# Reviewing a minibinder interface on NADH dehydrogenase

A phenylalanine juts from a helix of this actinomycete NADH dehydrogenase, with a second phenylalanine one turn away and arginines close by. Together with neighbouring strands, these residues form the site for a 72-residue, three-helix minibinder. All structures and outcomes here are computed, and none is confirmed by experiment.

Target sequence: MAGLGDTGIQVIAALARHRRLLDVVGISPKPGYLSGRHLGVRLARPTRWEENHRIAFHRFRRLDDVRTVHGRLVALDTRAREVEVRHADGSTARHGYDILVVCTGVRDGLGRTPSIQDDAEIDLAFDRARAAVIAAPSLAVVGGGPTALESAAQIAQACPGKRVDLYFPGERPLVHHHERVWDECRRELRRLGVGLHPGHRAEFTPGQTDRITAGPLRFRTGQAAVPADLVLYAVGGARPNTEWLPSSMLDDAGFVRVDPELRTPGHDGIWAVGDVAATDPLRTTARNRGAQLLVHNVLATVRGRRTRRYTPRTRRWGTVLHEIGTVMTVFTTTGRALHHTRASQVFQERFLLRRVVYGGVRPPHPGDSASS

Starting binder sequence: MDYIDRKVNEYIDILEENGLKRGELDEEKLEEFFDKLADLIDENEDDIEDGNILFAFQIVYLEFLGVEYKED

Structure prediction before any mutation:
């Protein structure tokens, strides 16, 4: 297992149930599960975020018999059937495989570094960005996806005196959601005092998405630069973490080429799933059920049974702004909304997230990091 | 009746046939409810990626808890 992020943690937890068929090893540059989701909640309400989005590996019930290697993937040798892993001390090791699952996800975005980190390094890097955002009198948020809208809403709610402005290209954000989803989110953003700026495509360089930067904010769409104390780039177009893979495995954008069953064509025993896989424009297999499809197909292949094909989606679902006040709204692909109260949210976290998605999570004990 | 509403009714019927009662889910029955609901989610694995089935399961949960909720 290469990568133990949002998709990889679900795959390894599910495969670990099959100890008689598979000896499973996980490789991650992080000391635990560190989600790439809900950046706005992480910035505005870090304790709330860490309850379910940052979890030490030993807390996952399904990982009790699974070895996790703390390191970064740096090479693949398909002839030797080995991966090369670099550790924090600069040493390297090779690990053999019969089956390789690539779940290394994408980079670019605050807190989404592929670098080797311990818990203290994770805390230090993100705490500085959070403190800057909270202290600044103004924040410009750039992007038209859920991460951008959530970040604007959550920061505006947490910091009522802060000037928060959201900049996005085209007539509306959330172009992969039903239009009713935007209608509701627009009302909430306006109620929170967020300035909305359609038709504004920001100009930025690689690396600016990995940190909070000072203004001014500049545009490729012809508007004058705007002042802001800080700019948060929450944009799409993240780069895949595939530099360790042969270029023959990759599409023109650097994503891992896969067939409809998630095998890598021409590379026996290698699979890819989630944001790293070249499946469709929405990266459909990056959702929690894409992990289950991969697990089904790996097990079916080992057992000589039928595999299944992924189904590309054209619309997104789920929460957009997360919890506003005491309510979290969840949308279907058709724009139908369910407004969860705080009591209802406790069930969603205990059941849907911790039980179904994570396969069971035990509470922290005294040896855990302060944030797990 | 739309797809979500049909699935909600189907899952409520299955859970009630297994001895669970709407509006009467308490802490003693909560683990049994989670186990049965997880089985239903696994049976619908192919559809769950679009979120419509997860939405149906959220409604089923609220019906068994007997708590009020709002739609649209």
């Amino acid at each position: 297992m290469a990568g133990l992020g949002d998709t990889g943690i679900q795959v390894i937890a599910a495969l670990a149930r099959h100890r008689r068929l598979l000896d499973v090893v996980g490789i991650s540059p992080k000391p635990g599960y560190l989600s790439g989701r809900h950046l706005g909640v992480r910035l505005a309400r870090p304790t709330r975020w860490e309850e379910n989005h940052r979890i030490a590996f030993h807390r996952f019930r399904r990982l009790d018999d699974v070895r996790t290697v703390h390191g970064r993937l740096v090479a693949l040798d398909t002839r030797a059937r080995e991966v090369e892993v670099r550790h924090a001390d600069g040493s390297t090791a090779r690990h053999g495989y019969d089956i390789l699952v690539v779940c290394t996800g994408v980079r670019d975005g605050l807190g989404r570094t592929p670098s080797i980190q311990d818990d203290a390094e994770i805390d230090l890097a993100f705490d500085r960005a959070r403190a800057a955002v909270i202290a600044a009198p103004s924040l410009a948020v750039v992007g038209g996806g859920p991460t951008a809208l959530e970040s604007a809403a959550q920061i505006a709610q947490a910091c009522p005196g802060k000037r928060v402005d959201l900049y996005f290209p085209g007539e509306r954000p959330l172009v992969h959601h039903h239009e009713r989803v935007w209608d509701e989110c627009r009302r909430e953003l306006r109620r929170l005092g967020v300035g909305l700026h359609p038709g504004h495509r920001a100009e930025f360089t690689p690396g600016q998405t990995d940190r909070i930067t000072a203004g001014p904010l500049r545009f490729r769409t012809g508007q004058a630069a705007v002042p802001a104390d800080l700019v948060l780039y929450a944009v799409g177009g993240a780069r895949p973490n595939t530099e360790w893979l042969p270029s023959s495995m990759l599409d023109d954008a650097g994503f891992v080429r896969v067939d409809p069953e998630l095998r890598t064509p021409g590379h026996d025993g290698i699979w890819a799933v989630g944001d790293v896989a070249a499946t469709d424009p929405l990266r459909t297999t990056a959702r929690n059920r894409g992990a289950q499809l991969l697990v089904h197909n790996v097990l079916a292949t080992v057992r000589g049974r039928r595999t299944r094909r992924y189904t590309p989606r054209t619309r997104r679902w789920g929460t957009v702004l997360h919890e506003i006040g005491t309510v979290m709204t969840v949308f279907t692909t058709t724009g139908r909304a369910l407004h969860h109260t705080r009591a209802s949210q406790v069930f969603q976290e205990r059941f849907l997230l911790r039980r179904v998605v994570y396969g069971g999570v035990r509470p922290p004990h005294p040896g855990d990091s302060a944030s797990s | 009746m739309d797809y979500i509403d049909r699935k909600v009714n189907e899952y409520i019927d299955i859970l009630e046939e297994n001895g669970l009662k709407r509006g009467e889910l308490d802490e003693e029955k909560l683990e049994e409810f989670f186990d049965k609901l997880a089985d239903l989610i696994d049976e619908n694995e192919d559809d769950i990626e679009d979120g419509n089935i997860l939405f149906a399961f959220q409604i089923v949960y609220l019906e068994f808890l007997g708590v009020e909720y709002k739609e649209d």

Replacements are always in the binder. Each design is built on and compared with the reference, meaning the best design so far.

## The aromatic patch and the Arg336 flank

The first design combines Phe34Val + Glu45Lys + Asp50Glu + Leu62Ile. Phe34, on binder helix 2, rests against target Phe347 and Phe351, and Leu62, on helix 3, meets target Leu338. In the intervening loop, Glu45 has no steady partner and Asp50 grazes target Arg313.

Predicted affinity is far lower, and the starting binder remains the reference. No reliable pose emerges. Valine may be too small to span the two target rings, but its effect cannot be separated from the others.

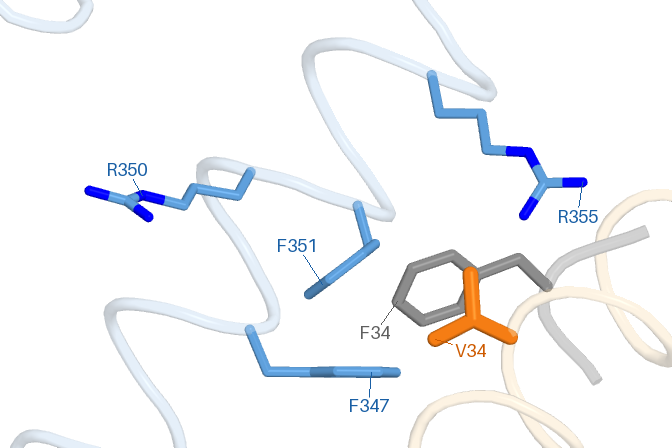
Phe34Val beside target Phe347 and Phe351, with the old side chain in gray, the new one in orange and target residues in blue. In every panel, a dashed line is a polar contact in that particular model; only those that persist from model to model count as bonds in the text.

Ile4Gly removes a helix 1 side chain that leans on target Arg336. The design has lower predicted affinity and is dropped. Its placement on the target is uncertain. Glycine offers no side chain for packing and tends to loosen helices, either of which could account for the loss.

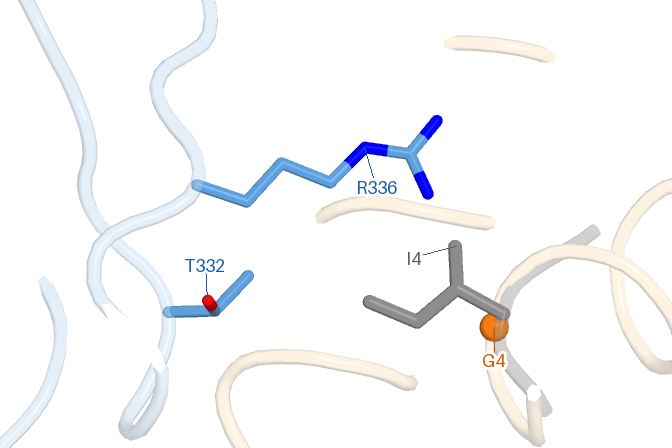
Ile4Gly, laid onto the reference pose, near target Thr332 and Arg336.

Next comes Asp5Glu + Leu37Val + Glu49Asn + Glu71Lys. Binder Asp5 and Glu71 both form salt bridges with target Arg336, Leu37 contacts the two target phenylalanines, and loop residue Glu49 brushes target Arg289, Thr311 and Arg313.

The reference stays, as predicted affinity comes out far lower. There is no dependable pose to inspect. Lysine at position 71 plausibly repels Arg336, though any of the four replacements could contribute.

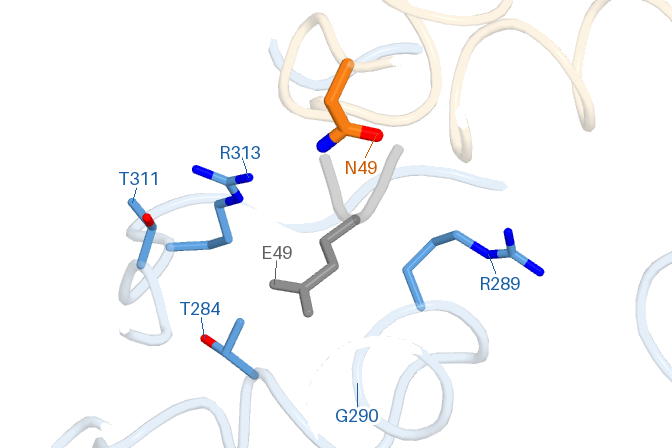
Glu49Asn, overlaid on the reference pose, near target Arg289, Thr311 and Arg313.

## Helix 3 and the tail along the target strands

Asn52Asp alters a helix 3 residue in slight contact with target Thr332 and Thr333. Predicted affinity is higher, making this the reference. Asp52 hydrogen-bonds to Thr333, and a carboxylate, a stronger acceptor than an amide, probably suits this polar loop. Contacts also shift elsewhere, with binder Leu65 reaching target Phe347 as Phe34 leaves it.

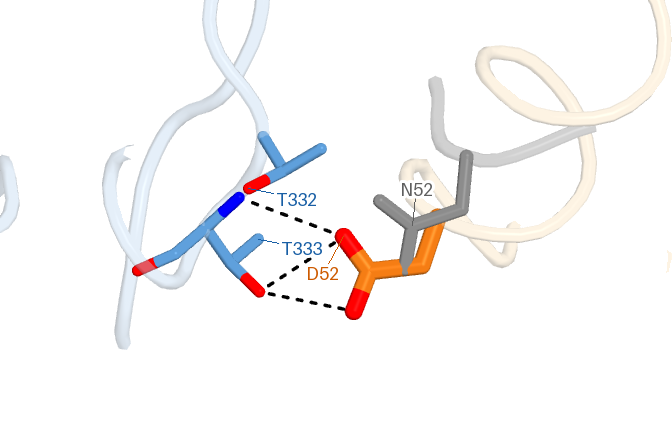
Asn52Asp next to target Thr332 and Thr333.

Asp72Thr changes the binder's last residue. The aspartate pairs backbone to backbone with target Ala337 and hydrogen-bonds to target His339, while lying near the like charge of target Glu184.

Threonine gives higher predicted affinity and is carried forward. Both hydrogen bonds survive without the acidic side chain, so relief of repulsion is one possible reason. Helix 2 may also contribute, since binder Phe34 regains target Phe347 and binder Glu31 gains a salt bridge to target Arg350.

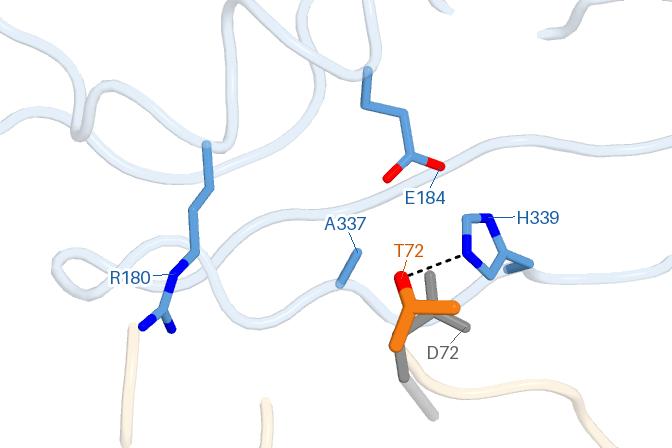
Asp72Thr among target Arg180, Glu184, Ala337 and His339.

Glu31Asp + Asp46Glu + Gln58Met + Thr72Ser spans much of the interface. Beforehand, Glu31 bridges target Arg350 and Arg355, loop residue Asp46 has no stable contact, Gln58 on helix 3 hydrogen-bonds to target His340 and Gln348 and touches Phe347, and Thr72 holds target Ala337 and His339.

With higher predicted affinity, this set becomes the reference. Asp31 keeps only the Arg350 bridge, the Glu46 backbone bonds to target Gln292, and Ser72 adds a hydrogen bond to target Arg180. Met58 settles against target Val330, Leu338 and Phe347. That nonpolar surface seems well matched to methionine, but no single replacement can take the credit.

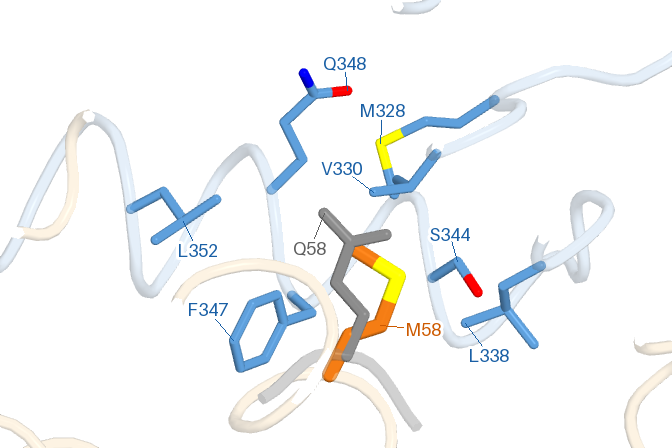
Gln58Met with target Val330, Leu338, Phe347 and their neighbours.

Ser72Asp returns an acid to the tail, where serine bonds to target Arg180, Ala337 and His339. Predicted affinity is essentially unchanged, and serine stays. Aspartate keeps the backbone bond and forms a salt bridge with Arg180, which may offset repulsion from nearby Glu184. The earlier Asp72 lacks this bridge, perhaps explaining why removing it helps there.

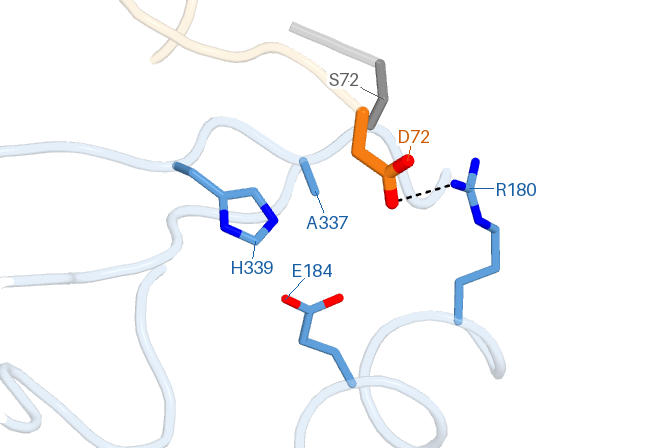
Ser72Asp near target Arg180, Glu184, Ala337 and His339.

## Helix 2 against Arg350 and Arg355

Asp31Glu lengthens the acid paired with target Arg350. This leaves predicted affinity about level, so the reference keeps Asp31. Glutamate reaches target Arg355 as well, while binder Leu30 loses touch with Arg350. Either acid appears adequate, and an extra salt bridge need not bring a net gain.

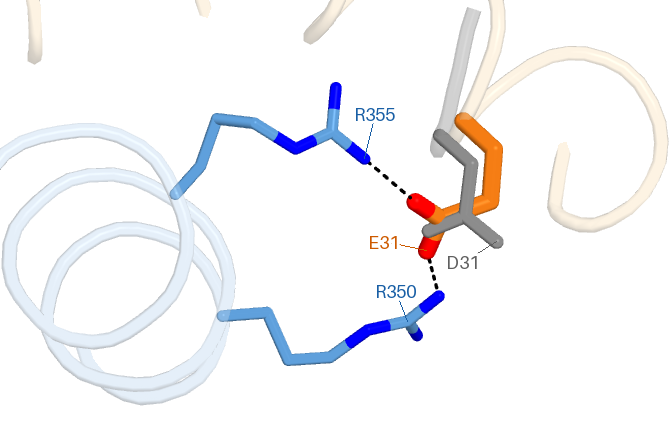
Asp31Glu facing target Arg350 and Arg355.

One turn along, Asp35Asn neutralizes a residue that forms a salt bridge with target Arg355. The result is lower predicted affinity, and Asp35 is retained. Asparagine still touches the arginine and hydrogen-bonds to it. Because the two side chains are nearly the same size, the missing charge is the likely cause.

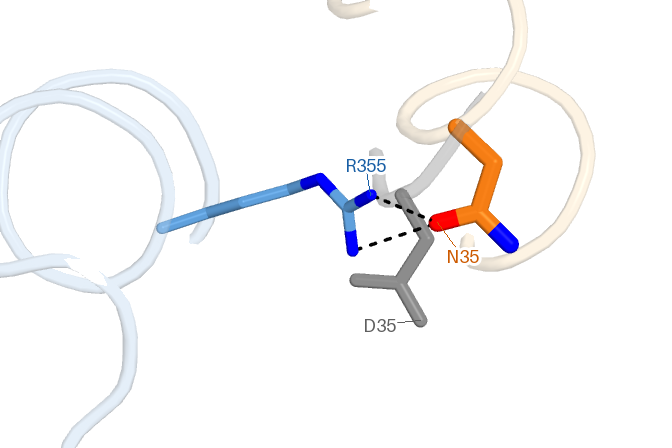
Asp35Asn beside target Arg355.

Phe34Glu puts an acid in place of the ring lying against target Phe347 and Phe351. Predicted affinity is lower, so the ring stays. Glutamate bridges target Arg350 and Arg355 and still touches Phe351, but gives up Phe347, while binder Glu27 and Leu30 lose Arg350. The new charge pairs apparently do not repay the lost aromatic packing.

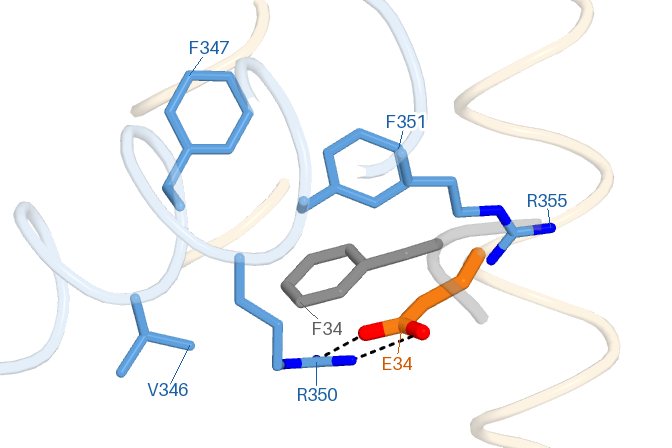
Phe34Glu among target Phe347, Arg350, Phe351 and Arg355.

## The Thr333 loop, the aromatic patch and Leu338

Asp52Ile places a branched hydrocarbon where aspartate, in the current reference, only skims target Thr332 and Thr333. This design is set aside with lower predicted affinity. Isoleucine finds no lasting contact. Together with the asparagine comparison, this suggests that the loop prefers a strong hydrogen-bond acceptor, even when the modelled contact looks marginal.

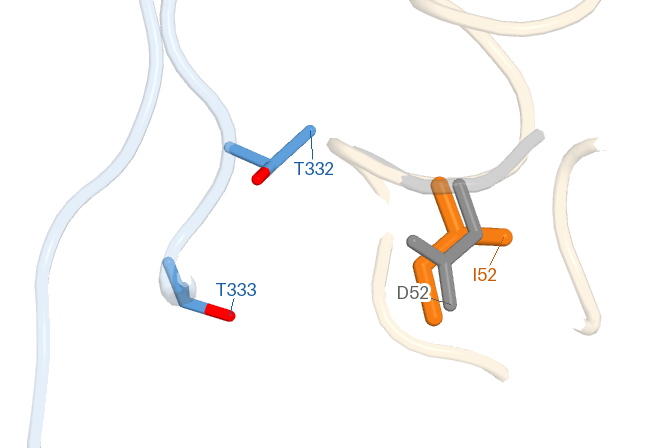
Asp52Ile near target Thr332 and Thr333.

Phe34Tyr adds a hydroxyl to the ring that meets target Phe347 and Phe351. Far lower predicted affinity follows, and the reference stands. Tyrosine still contacts both rings and also target Arg350, so its own contacts do not explain the size of the drop. The hydroxyl may disturb its neighbours: binder Leu30 and Asp31 lose Arg350, and binder Met58 loses Phe347.

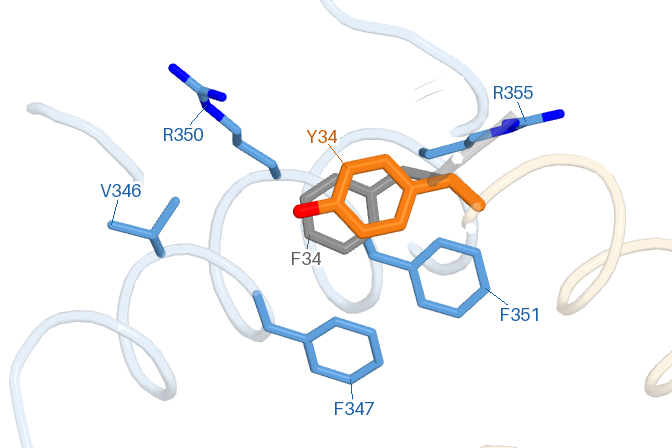
Phe34Tyr with target Phe347, Arg350 and Phe351.

In the tail, Tyr69Pro replaces a ring resting on target Leu338. Here predicted affinity is higher, and proline joins the reference. It hardly reaches Leu338, but binder Lys70 gains contact with target Thr341, and binder Leu54 with target Val330. Proline restricts the backbone and may hold the tail in a shape suited to pairing with the target strand.

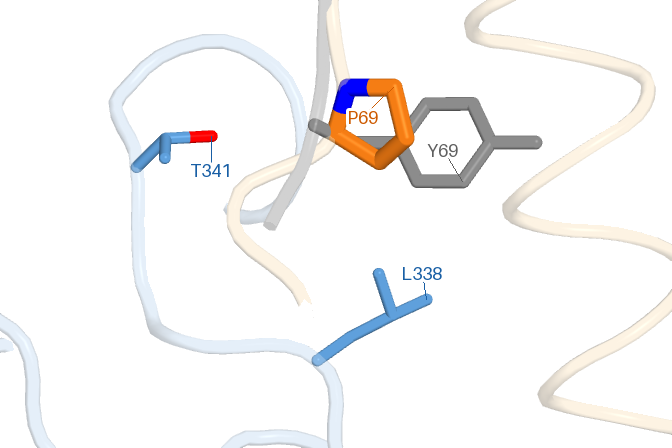
Tyr69Pro beside target Leu338 and Thr341.

Leu30Glu + Phe34Leu + Leu54Arg + Tyr61Leu involves helices 2 and 3. Leu30 lies against target Arg350, as does Phe34, which also meets both target phenylalanines. Leu54 contacts target Val330 and Leu352, and Tyr61 touches target Phe347 and hydrogen-bonds to the backbone of target Ala343.

Predicted affinity ends up far lower, and none of these is kept. Glu30 bridges Arg350, Leu34 leaves both rings for target Val346, Arg350 and Arg355, Arg54 makes only glancing contacts, and Leu61 loses Ala343. Poorer coverage of the nonpolar surface is a reasonable explanation, although the individual effects are unresolved.

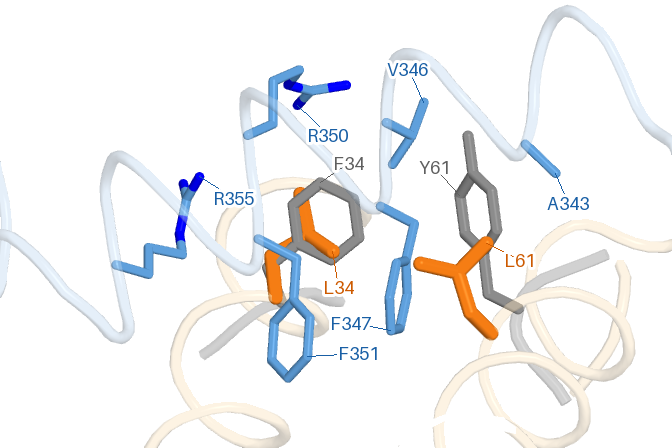
Phe34Leu + Tyr61Leu near target Ala343, Phe347, Arg350 and Phe351.

## The interface as a whole

The best design is the reference established by Tyr69Pro. It carries Glu31Asp + Asp46Glu + Asn52Asp + Gln58Met + Tyr69Pro + Asp72Ser, and its predicted affinity is far higher than the starting binder's.

Final binder sequence: MDYIDRKVNEYIDILEENGLKRGELDEEKLDEFFDKLADLIDENEEDIEDGDILFAFMIVYLEFLGVEPKES

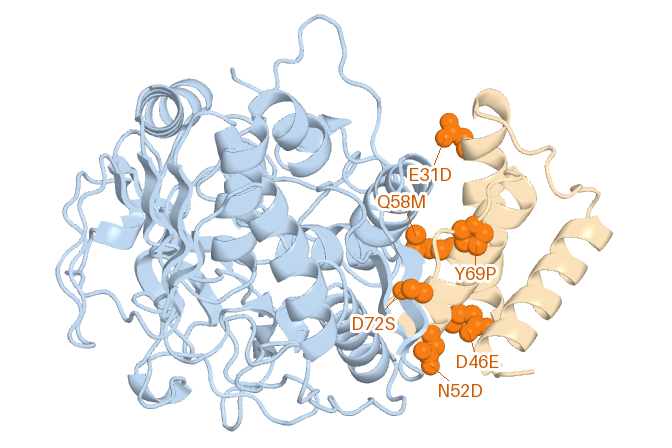
The final complex, with the target in pale blue, the binder in pale orange and side chains that differ from the start as orange spheres.

The predictions favor a nonpolar centre. Binder Phe34 covers target Phe347 and Phe351, supported by Leu37, Ile41 and Tyr61, while binder Leu54, Phe55 and Met58 cover the surface around target Val330 and Leu338. Of these, only position 34 is tested alone.

Around that centre, they favor acids: aspartate at binder position 35 for target Arg355, either acid at 31 for Arg350, and aspartate at 52 for the Thr333 loop. Binder Asp2, Asp5 and Glu71 surround target Arg336 in the model. The tail does well with proline at 69 and a small polar residue at 72, its backbone paired with target Ala337 and His339.

The predictions argue against glycine at binder position 4, a neutral amide at 35, isoleucine at 52, and replacing Phe34, even with something as similar as tyrosine.